# Mutating a nanobody against a DUF4326 protein from Mycobacteroides abscessus

The target is a DUF4326 domain-containing protein from Mycobacteroides abscessus, possibly just one domain of it. The binder is a nanobody (VHH) of 118 residues.

Target sequence: MSEPKRIQMTRKEPWRHLHPAAIIVARPTKWGNPCRIGSVIHCSSAGKSWTRRMTAEDAVSYFEIDLRNDLLPFRIADVQAELAGHDLACWCRLEDEHGNRVPCHADVLLEIANQSCAAPNPAVR

Starting nanobody: QVQLVESGGGLVQAGGSLRLSCAASRSLSSRTVWGWYRQAPGKQRELVADINHGDIIRYADSVKGRFTIARDNAKNTAYLQMNSLKPEDTAVYYCNALDLSGYSESLWGQGTQVTVSS

Folding the sequences together gives this model.
């Protein structure tokens, strides 16, 4: 039995047939990341202000912050109850052209779903 | 047992200013995200602003241009400067600190009331 993993949804592969128990975590499902790559974000340092576009790393970081701070329409308990043990499917690429892992909010969901119920502060068990 | 201690709340007339401070009782991770959240009666808690270790800031649309978040790592403190206050800003304001480099629990202050009278 393999451990749960992130699946890229593509037209090139029959991902649904290979992973029939996978749960889609892309928008518009409730699991989707409301932070959009490419949206404008504001930066401020040393009395200067500027804007830039949200990267994948930014979007994943904000997703994790919002999940851990109860700002999403679902909670950590829902992630654990509904997603534990499932492969999670999203449109995000698994790797870039250099073979480096591309960050995705599905990675946050995988980690949280498959942790123990005591997980926010590790306890010896 | 790190505690967050908030100060600076109170009653202010519309158009006024307040500065909130939040001090941690011990040093926090260099990768801590500091945040300010607020909750008005009958509403869900909402993000006001957060700032990460690289000084990247997110503001709620309703406060952009009026509020400024800052942190001082040497003092283990975050600040929220609130200008041009409106009655709609009335809420309990909560300080938050979250370490994204490990799986640790969010730290929350007890909250400080901000009341903006018209």
């Amino acid at each position: 039995m393999s451990e749960p993993k992130r699946i890229q949804m593509t037209r090139k592969e029959p991902w649904r047939h290979l992973h029939p128990a996978a749960i889609i975590v892309a928008r518009p499902t409730k699991w989707g990341n409301p932070c959009r790559i490419g949206s404008v974000i504001h930066c401020s340092s040393a009395g200067k202000s500027w804007t830039r576009r949200m990267t994948a790393e930014d979007a994943v970081s904000y997703f994790e912050i919002d999940l851990r701070n109860d700002l999403l329409p679902f909670r950590i308990a829902d992630v654990q109850a509904e997603l534990a043990g499932h492969d999670l499917a999203c449109w995000c690429r698994l790797e870039d052209e250099h073979g480096n892992r591309v960050p995705c909010h599905a990675d946050v969901l995988l980690e949280i779903a498959n942790q123990s119920c005591a997980a926010p502060n590790p306890a010896v068990r | 047992q790190v505690q967050l201690v908030e100060s600076g709340g109170g009653l202010v007339q519309a158009g006024g200013s307040l500065r909130l401070s939040c001090a941690a009782s011990r040093s926090l991770s260099s990768r801590t995200v500091w945040g300010w959240y607020r909750q008005a009666p009958g509403k869900q808690r909402e993000l006001v602003a957060d700032i990460n270790h690289g000084d990247i800031i997110r503001y709620a649309d309703s406060v952009k241009g009026r509020f400024t978040i800052a942190r001082d790592n040497a003092k283990n403190t975050a600040y929220l400067q609130m200008n041009s206050l409106k009655p709609e800003d009335t809420a309990v304001y909560y300080c938050n600190a979250l370490d994204l480099s490990g799986y640790s629990e969010s730290l929350w202050g007890q909250g400080t009331q901000v009341t903006v009278s018209s």

The site has two main parts. The target's strand from Ile41 to Ser45 faces the nanobody's CDR2. Its helix from Asp58 to Asn69 meets all three CDRs and part of the framework. On that helix, Ile65 lies against the binder's Val33, Leu98 and Leu100, Asp66 forms a salt bridge with the binder's Arg58, and Asn69 hydrogen-bonds to the binder's Tyr37, Asn96 and Ser106.

All structures and binding outcomes here are computed, and none has been measured at the bench. Residues are numbered sequentially along each chain, without an antibody numbering scheme. Each mutant is made from the best design so far.

## 1. L100Y and E105F

Both mutations fall in CDR3. Leu100 rests against the target's Glu64 and Ile65, while Glu105 only grazes its Pro120. Evaluated together, they are predicted to hurt binding severely, and both are dropped.

Phe105 reaches the target's Asn121, Pro122 and Ala123, but Tyr100 merely brushes Glu64, Ile65 and Arg68. The binder's Ile57 also gains a backbone hydrogen bond with the target's His42. Losing leucine's close fit to the helix is a plausible cause, though the paired changes prevent firm blame.

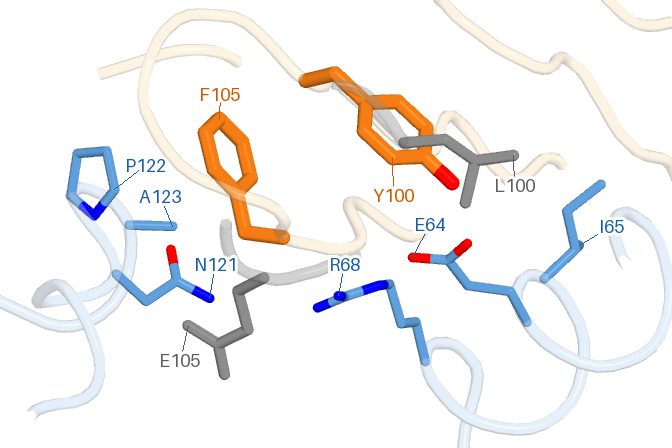
L100Y and E105F near the target's Glu64, Ile65, Arg68 and Asn121 to Ala123, with the old binder laid onto the new pose, old side chains gray, new ones orange and target residues blue. In every panel, a dashed line is a polar contact in that particular model; the text follows the consensus of the predictions, so the two can differ.

## 2. S106R

Ser106, in CDR3, hydrogen-bonds to the target's Asn69. With arginine here, the predicted binding call is unchanged from the starting design, so serine stays.

Arg106 gives up Asn69 for a hydrogen bond to the backbone of the target's Arg68 and a salt bridge with its Asp70. The exchange may simply balance, since surface salt bridges must compete with water.

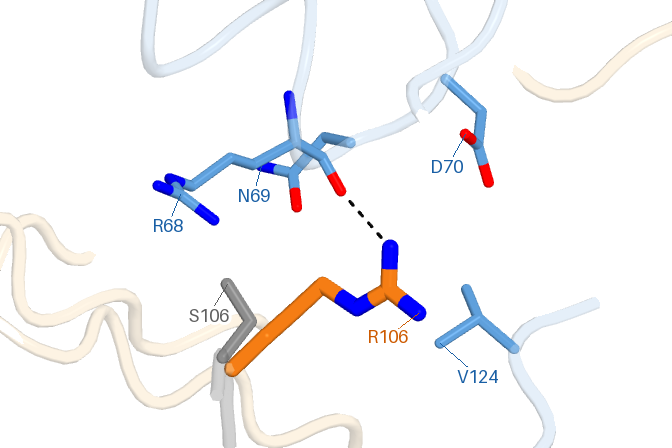
S106R beside the target's Arg68, Asn69 and Asp70.

## 3. S106N

The same serine, bonded to the target's Asn69, now becomes asparagine. This form is predicted to perform better than the starting design and becomes the best design so far.

Asn106 keeps the bond to Asn69, and its longer amide may meet that partner at a better angle. In CDR2, Asp55 gains contact with the target's Ser44, and Ile57 forms a backbone hydrogen bond with its His42. The benefit may therefore be spread across the interface.

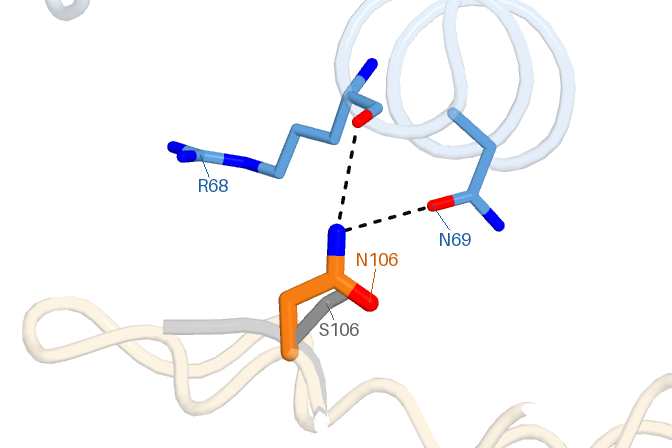
S106N with the target's Arg68 and Asn69.

## 4. D55Y

Asp55, in CDR2, lies against the target's Ser44 and Ser45, bonding backbone to backbone with the first and hydrogen-bonding to the second. Tyrosine neither helps nor hurts predicted binding, and it is not adopted here.

Tyr55 loses the Ser45 hydrogen bond but keeps the rest, while the binder's Ile56 gains a backbone hydrogen bond to the target's Tyr62. Backbone pairing, which most side chains allow, may be what counts at position 55.

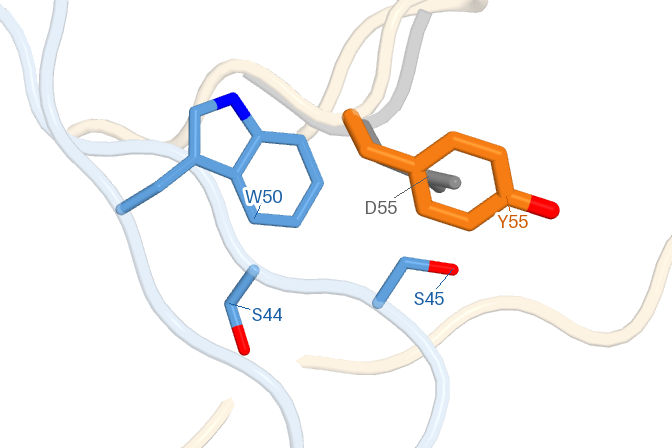
D55Y near the target's Ser44, Ser45 and Trp50.

## 5. D55Y and I57V

This mutant changes Asp55, beside the target's Ser44 and Ser45, together with Ile57, which touches Ser44 and pairs its backbone with the target's His42. The computed call is improved binding, and both mutations join the best design so far.

Tyr55 sits as it did before. Val57 keeps the backbone bond and now contacts His42, Cys43 and Ser44, while the binder's Tyr103 reaches the target's Ala119. Valine suits strands, and its smaller size may let the chains settle closer. Because D55Y alone was neutral, I57V probably matters, although it may need the tyrosine alongside.

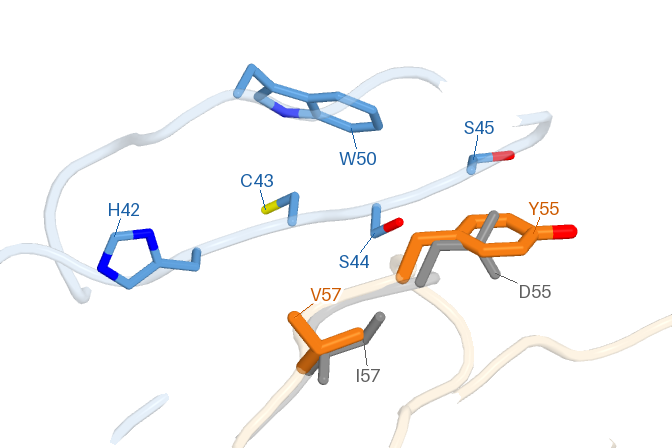
D55Y and I57V along the target's His42 to Ser45, with its Trp50 also drawn.

## 6. I56W

Ile56, in CDR2, touches the target's Ile41 and Tyr62, linking strand and helix. The tryptophan form is predicted to perform on a par with the best design so far and is set aside.

Trp56 keeps both partners and adds the target's Met54 and Asp58. However, Val57 loses the target's Cys43, and Tyr103 loses its Ala119. The large ring appears to find room, perhaps at a small cost to its neighbours.

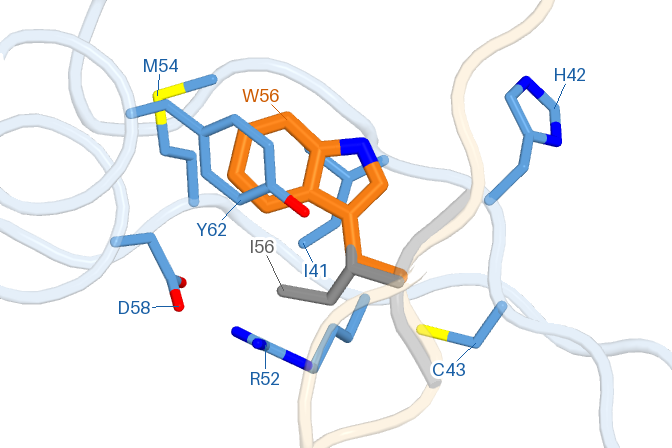
I56W among the target's Ile41, Met54, Asp58 and Tyr62.

## 7. Y55R

Tyr55 leans on the target's Ser44 and Ser45 and shares a backbone hydrogen bond with Ser44. Arginine makes no difference to predicted binding, so tyrosine remains.

Arg55 preserves that bond and the Ser45 contact but no longer nestles against Ser44. The binder's Tyr103 again leaves the target's Ala119. Position 55 seems indifferent to charge, as would suit a largely exposed side chain.

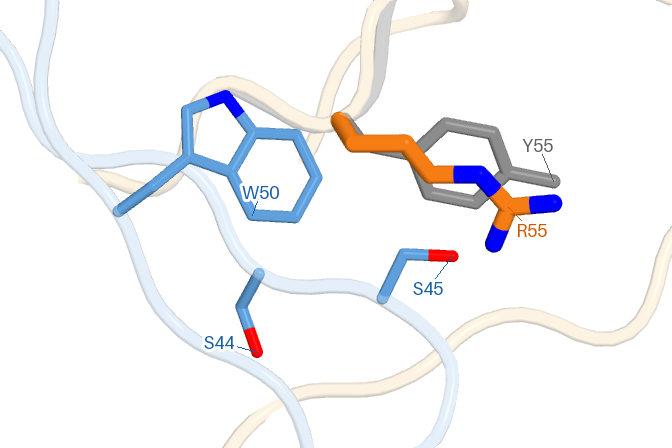
Y55R by the target's Ser44, Ser45 and Trp50.

## 8. Y55N

Tyr55, with the same hold on the target's Ser44 and Ser45, becomes a small, neutral asparagine. The modelled binding call matches the best design so far, which is kept.

Like arginine, Asn55 retains the backbone bond to Ser44 and touches Ser45. Every residue tried here shares these features, supporting the idea that the main chain does the work.

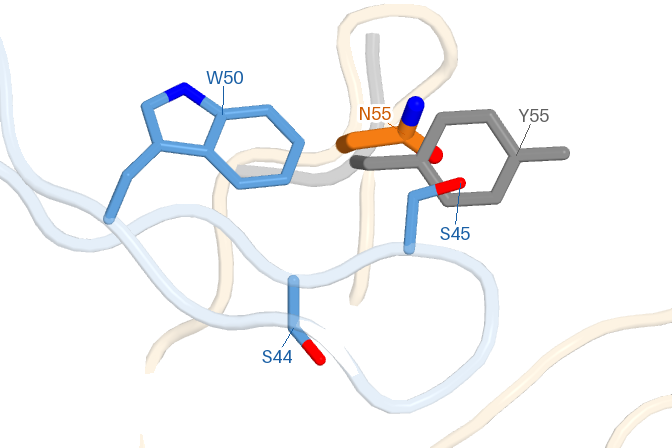
Y55N next to the target's Ser44, Ser45 and Trp50.

## 9. I56V and S104A

Ile56 contacts the target's Ile41 and Tyr62, while Ser104, in CDR3, only skims its Glu64 and Arg68. The double mutant is predicted to perform about as well as the best design so far, and neither mutation is kept.

Val56 holds both partners and adds the target's Cys43, while Ala104 settles against Arg68. Tyr103 loses the target's Ala119. Both substitutions are modest and may each be harmless, though opposing effects could also cancel.

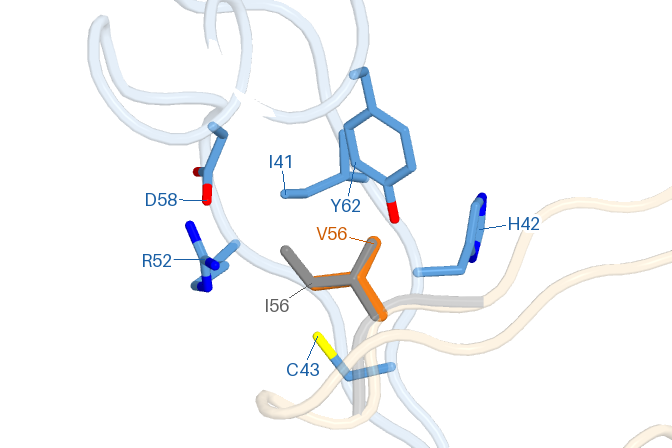
I56V with the target's Ile41, Cys43 and Tyr62.

## 10. E105Y

Glu105, in CDR3, has no consistent partner on the target. Replacing it with tyrosine leaves predicted binding where it was, and glutamate stays.

Tyr105 finds no lasting contact either, and the Tyr103 contact with the target's Ala119 lapses. Tolerance of an aromatic ring here points suspicion toward L100Y in mutant 1, although that mutant had a different background and ring.

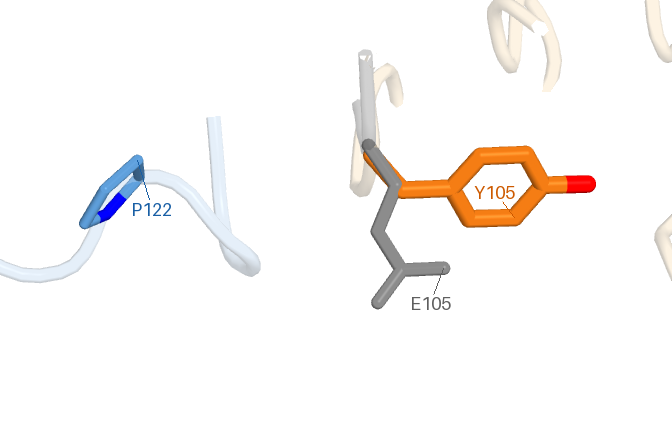
E105Y with the target's Pro122.

## 11. N106D

Asn106 hydrogen-bonds to the target's Asn69, and aspartate has a similar shape with a negative charge. The computed binding call is unchanged, so asparagine is retained.

Asp106 bonds to the target's Asn121 instead, and Tyr103 loses its hold on the target's Ala119. Position 106 apparently can switch polar partners. Since aspartate matches asparagine without the Asn69 bond, that bond alone cannot explain the gain in mutant 3.

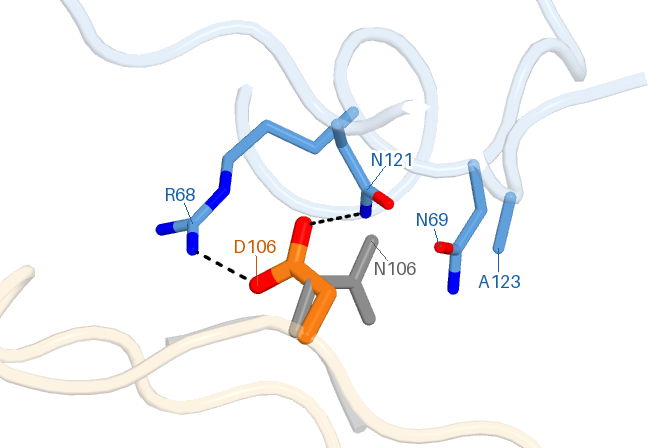
N106D among the target's Arg68, Asn69, Asn121 and Ala123.

## 12. I56V

Ile56, against the target's Ile41 and Tyr62, is now shortened to valine on its own. This form is expected to bind much like the best design so far and is not carried forward.

Val56 touches the target's Ile41, Cys43 and Tyr62, and its backbone hydrogen-bonds to Tyr62. The result suggests that S104A was also neutral in mutant 9. Tyr103 once more loses the target's Ala119, a contact that looks dispensable.

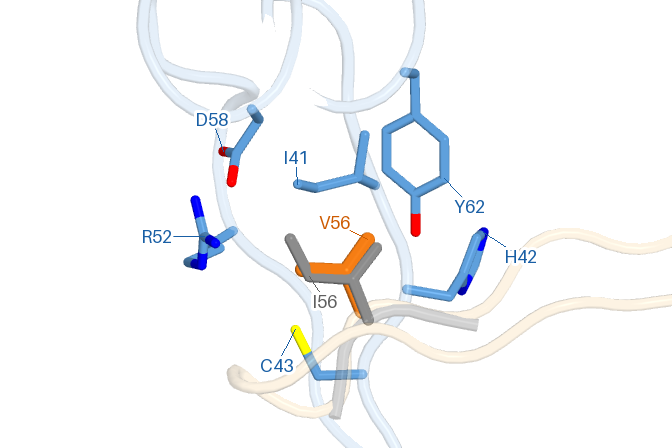
I56V near the target's Ile41, Cys43 and Tyr62.

## 13. N96P

Asn96, at the base of CDR3, hydrogen-bonds to the target's Asn69. Proline is predicted to hurt binding badly and is rejected.

The complex is too uncertain for new contacts to be read. Proline removes the side-chain amide, lacks a backbone NH and restricts the chain's angles. It may break the Asn69 bond, distort CDR3 or both, and this mutant cannot separate those explanations.

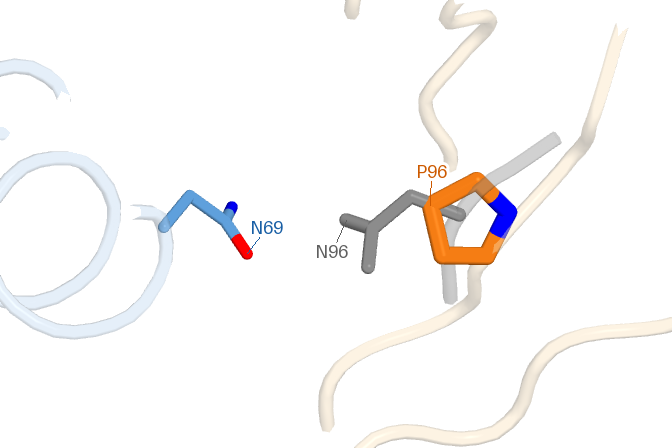
N96P with the target's Asn69.

## 14. N52T

Asn52, in CDR2, makes only glancing contact with the target's Tyr62. With threonine, the predicted binding call improves, and this mutant becomes the best design so far.

Thr52 sits properly against Tyr62. Its branched side chain offers a methyl group close to the backbone, which probably suits the aromatic ring better than a polar amide does.

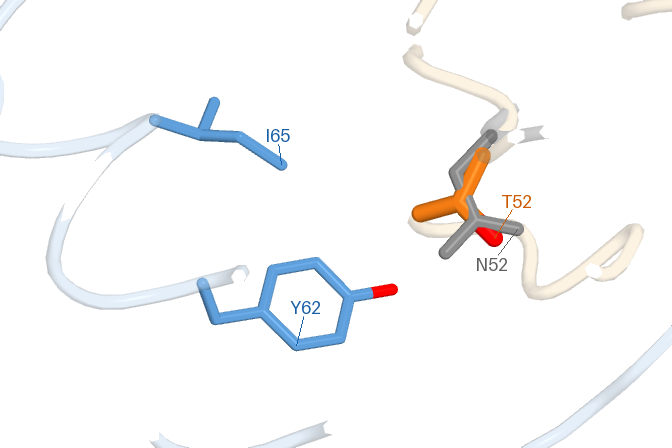
N52T beside the target's Tyr62 and Ile65.

## 15. V57W

Val57 lies along the target's His42, Cys43 and Ser44, with a backbone hydrogen bond to His42. The tryptophan form is predicted to perform worse than the best design so far, so valine stays.

Trp57 keeps those contacts and even adds a hydrogen bond to Ser44. Elsewhere, three interactions with the target disappear: Tyr55 against Ser44, Ile56 against Asp58, and the hydrogen bond from Ser104 to Glu64. The bulky ring probably shifts the nanobody, so a local gain can conceal a wider loss.

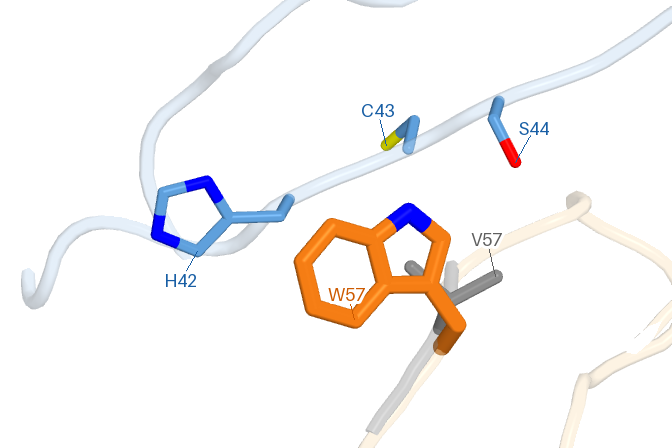
V57W against the target's His42, Cys43 and Ser44.

## 16. E105V

In the current design, Glu105 just brushes the target's Asn121. Valine neither raises nor lowers predicted binding and is not adopted.

Val105 has no persistent contact with the target. Glutamate, tyrosine and valine differ greatly yet fare alike, suggesting that this side chain contributes little to the interface.

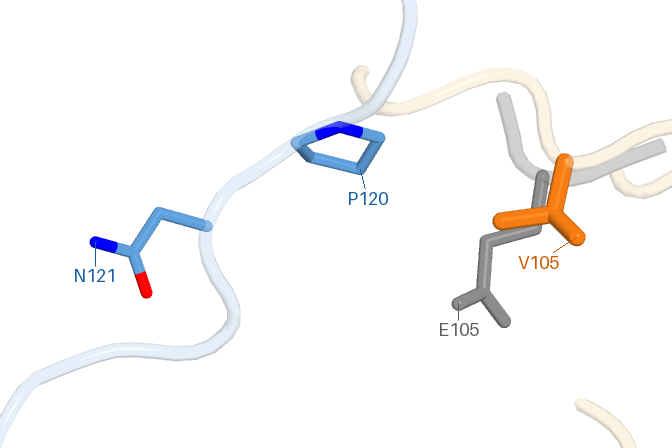
E105V near the target's Pro120 and Asn121.

## 17. I56V

With Thr52 present, Ile56 touches the target's Ile41, Asp58 and Tyr62. The computed call for valine is again unchanged, and isoleucine remains.

Val56 loses Asp58 but keeps Ile41 and Tyr62. Isoleucine, valine and tryptophan all reach those two residues, which may be why they are interchangeable in the predictions.

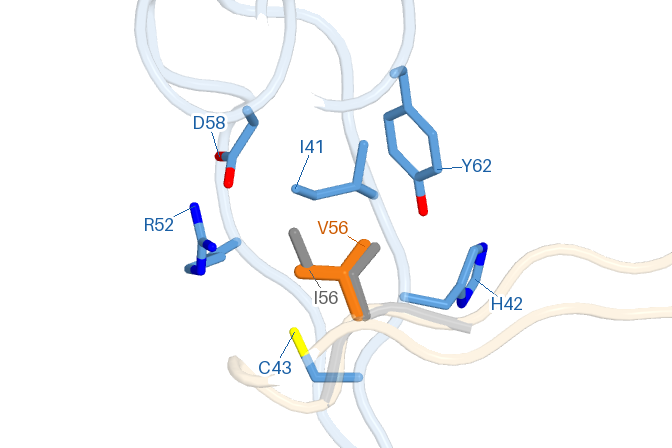
I56V with the target's Ile41, Asp58 and Tyr62.

## The resulting design

The best design overall is mutant 14, carrying N52T, D55Y, I57V and S106N. It is predicted to bind far better than the starting nanobody, and its interface is modelled with confidence.

Final nanobody: QVQLVESGGGLVQAGGSLRLSCAASRSLSSRTVWGWYRQAPGKQRELVADITHGYIVRYADSVKGRFTIARDNAKNTAYLQMNSLKPEDTAVYYCNALDLSGYSENLWGQGTQVTVSS

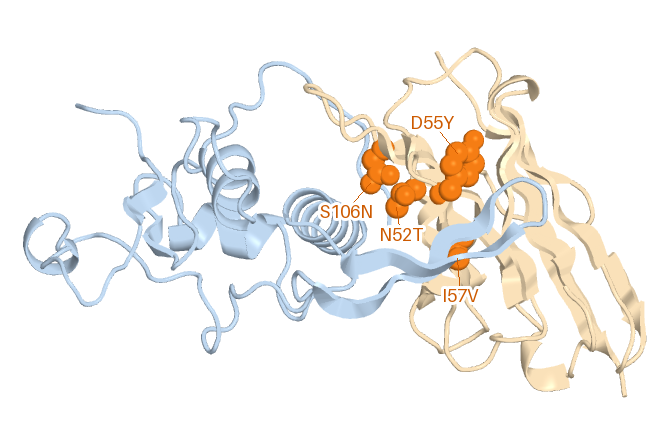
The final complex, with the target pale blue, the binder pale orange and the side chains that differ from the start as orange spheres.

## What this target wants from a binder

Along the target's strand, the predictions favor backbone pairing, with binder position 55 bonded to Ser44 and position 57 to His42. Position 57 does best with compact valine, while 55 accepts very different side chains. Position 56 takes small or large hydrophobic residues that reach the target's Ile41 and Tyr62, and threonine at 52 is preferred to asparagine against Tyr62.

On the helix, the favored design covers the target's Ile65 with the aliphatic Val33, Leu98 and Leu100. It surrounds the target's Asn69 with hydrogen bonds from Tyr37, Asn96 and Asn106, though aspartate at 106 does about as well. The binder's Arg58 pairs with the target's Asp66, and framework residues Arg45, Leu47 and Trp108 meet the target's Arg125, Leu71 and Val124. Several of these positions were never mutated, so their importance rests on the modelled structure alone.

The predictions argue against proline at 96, a bulky ring at 57 and, less certainly, tyrosine at 100. They offer little reward for changing 105. Overall, they favor small, well-fitting side chains that preserve the contacts with both strand and helix.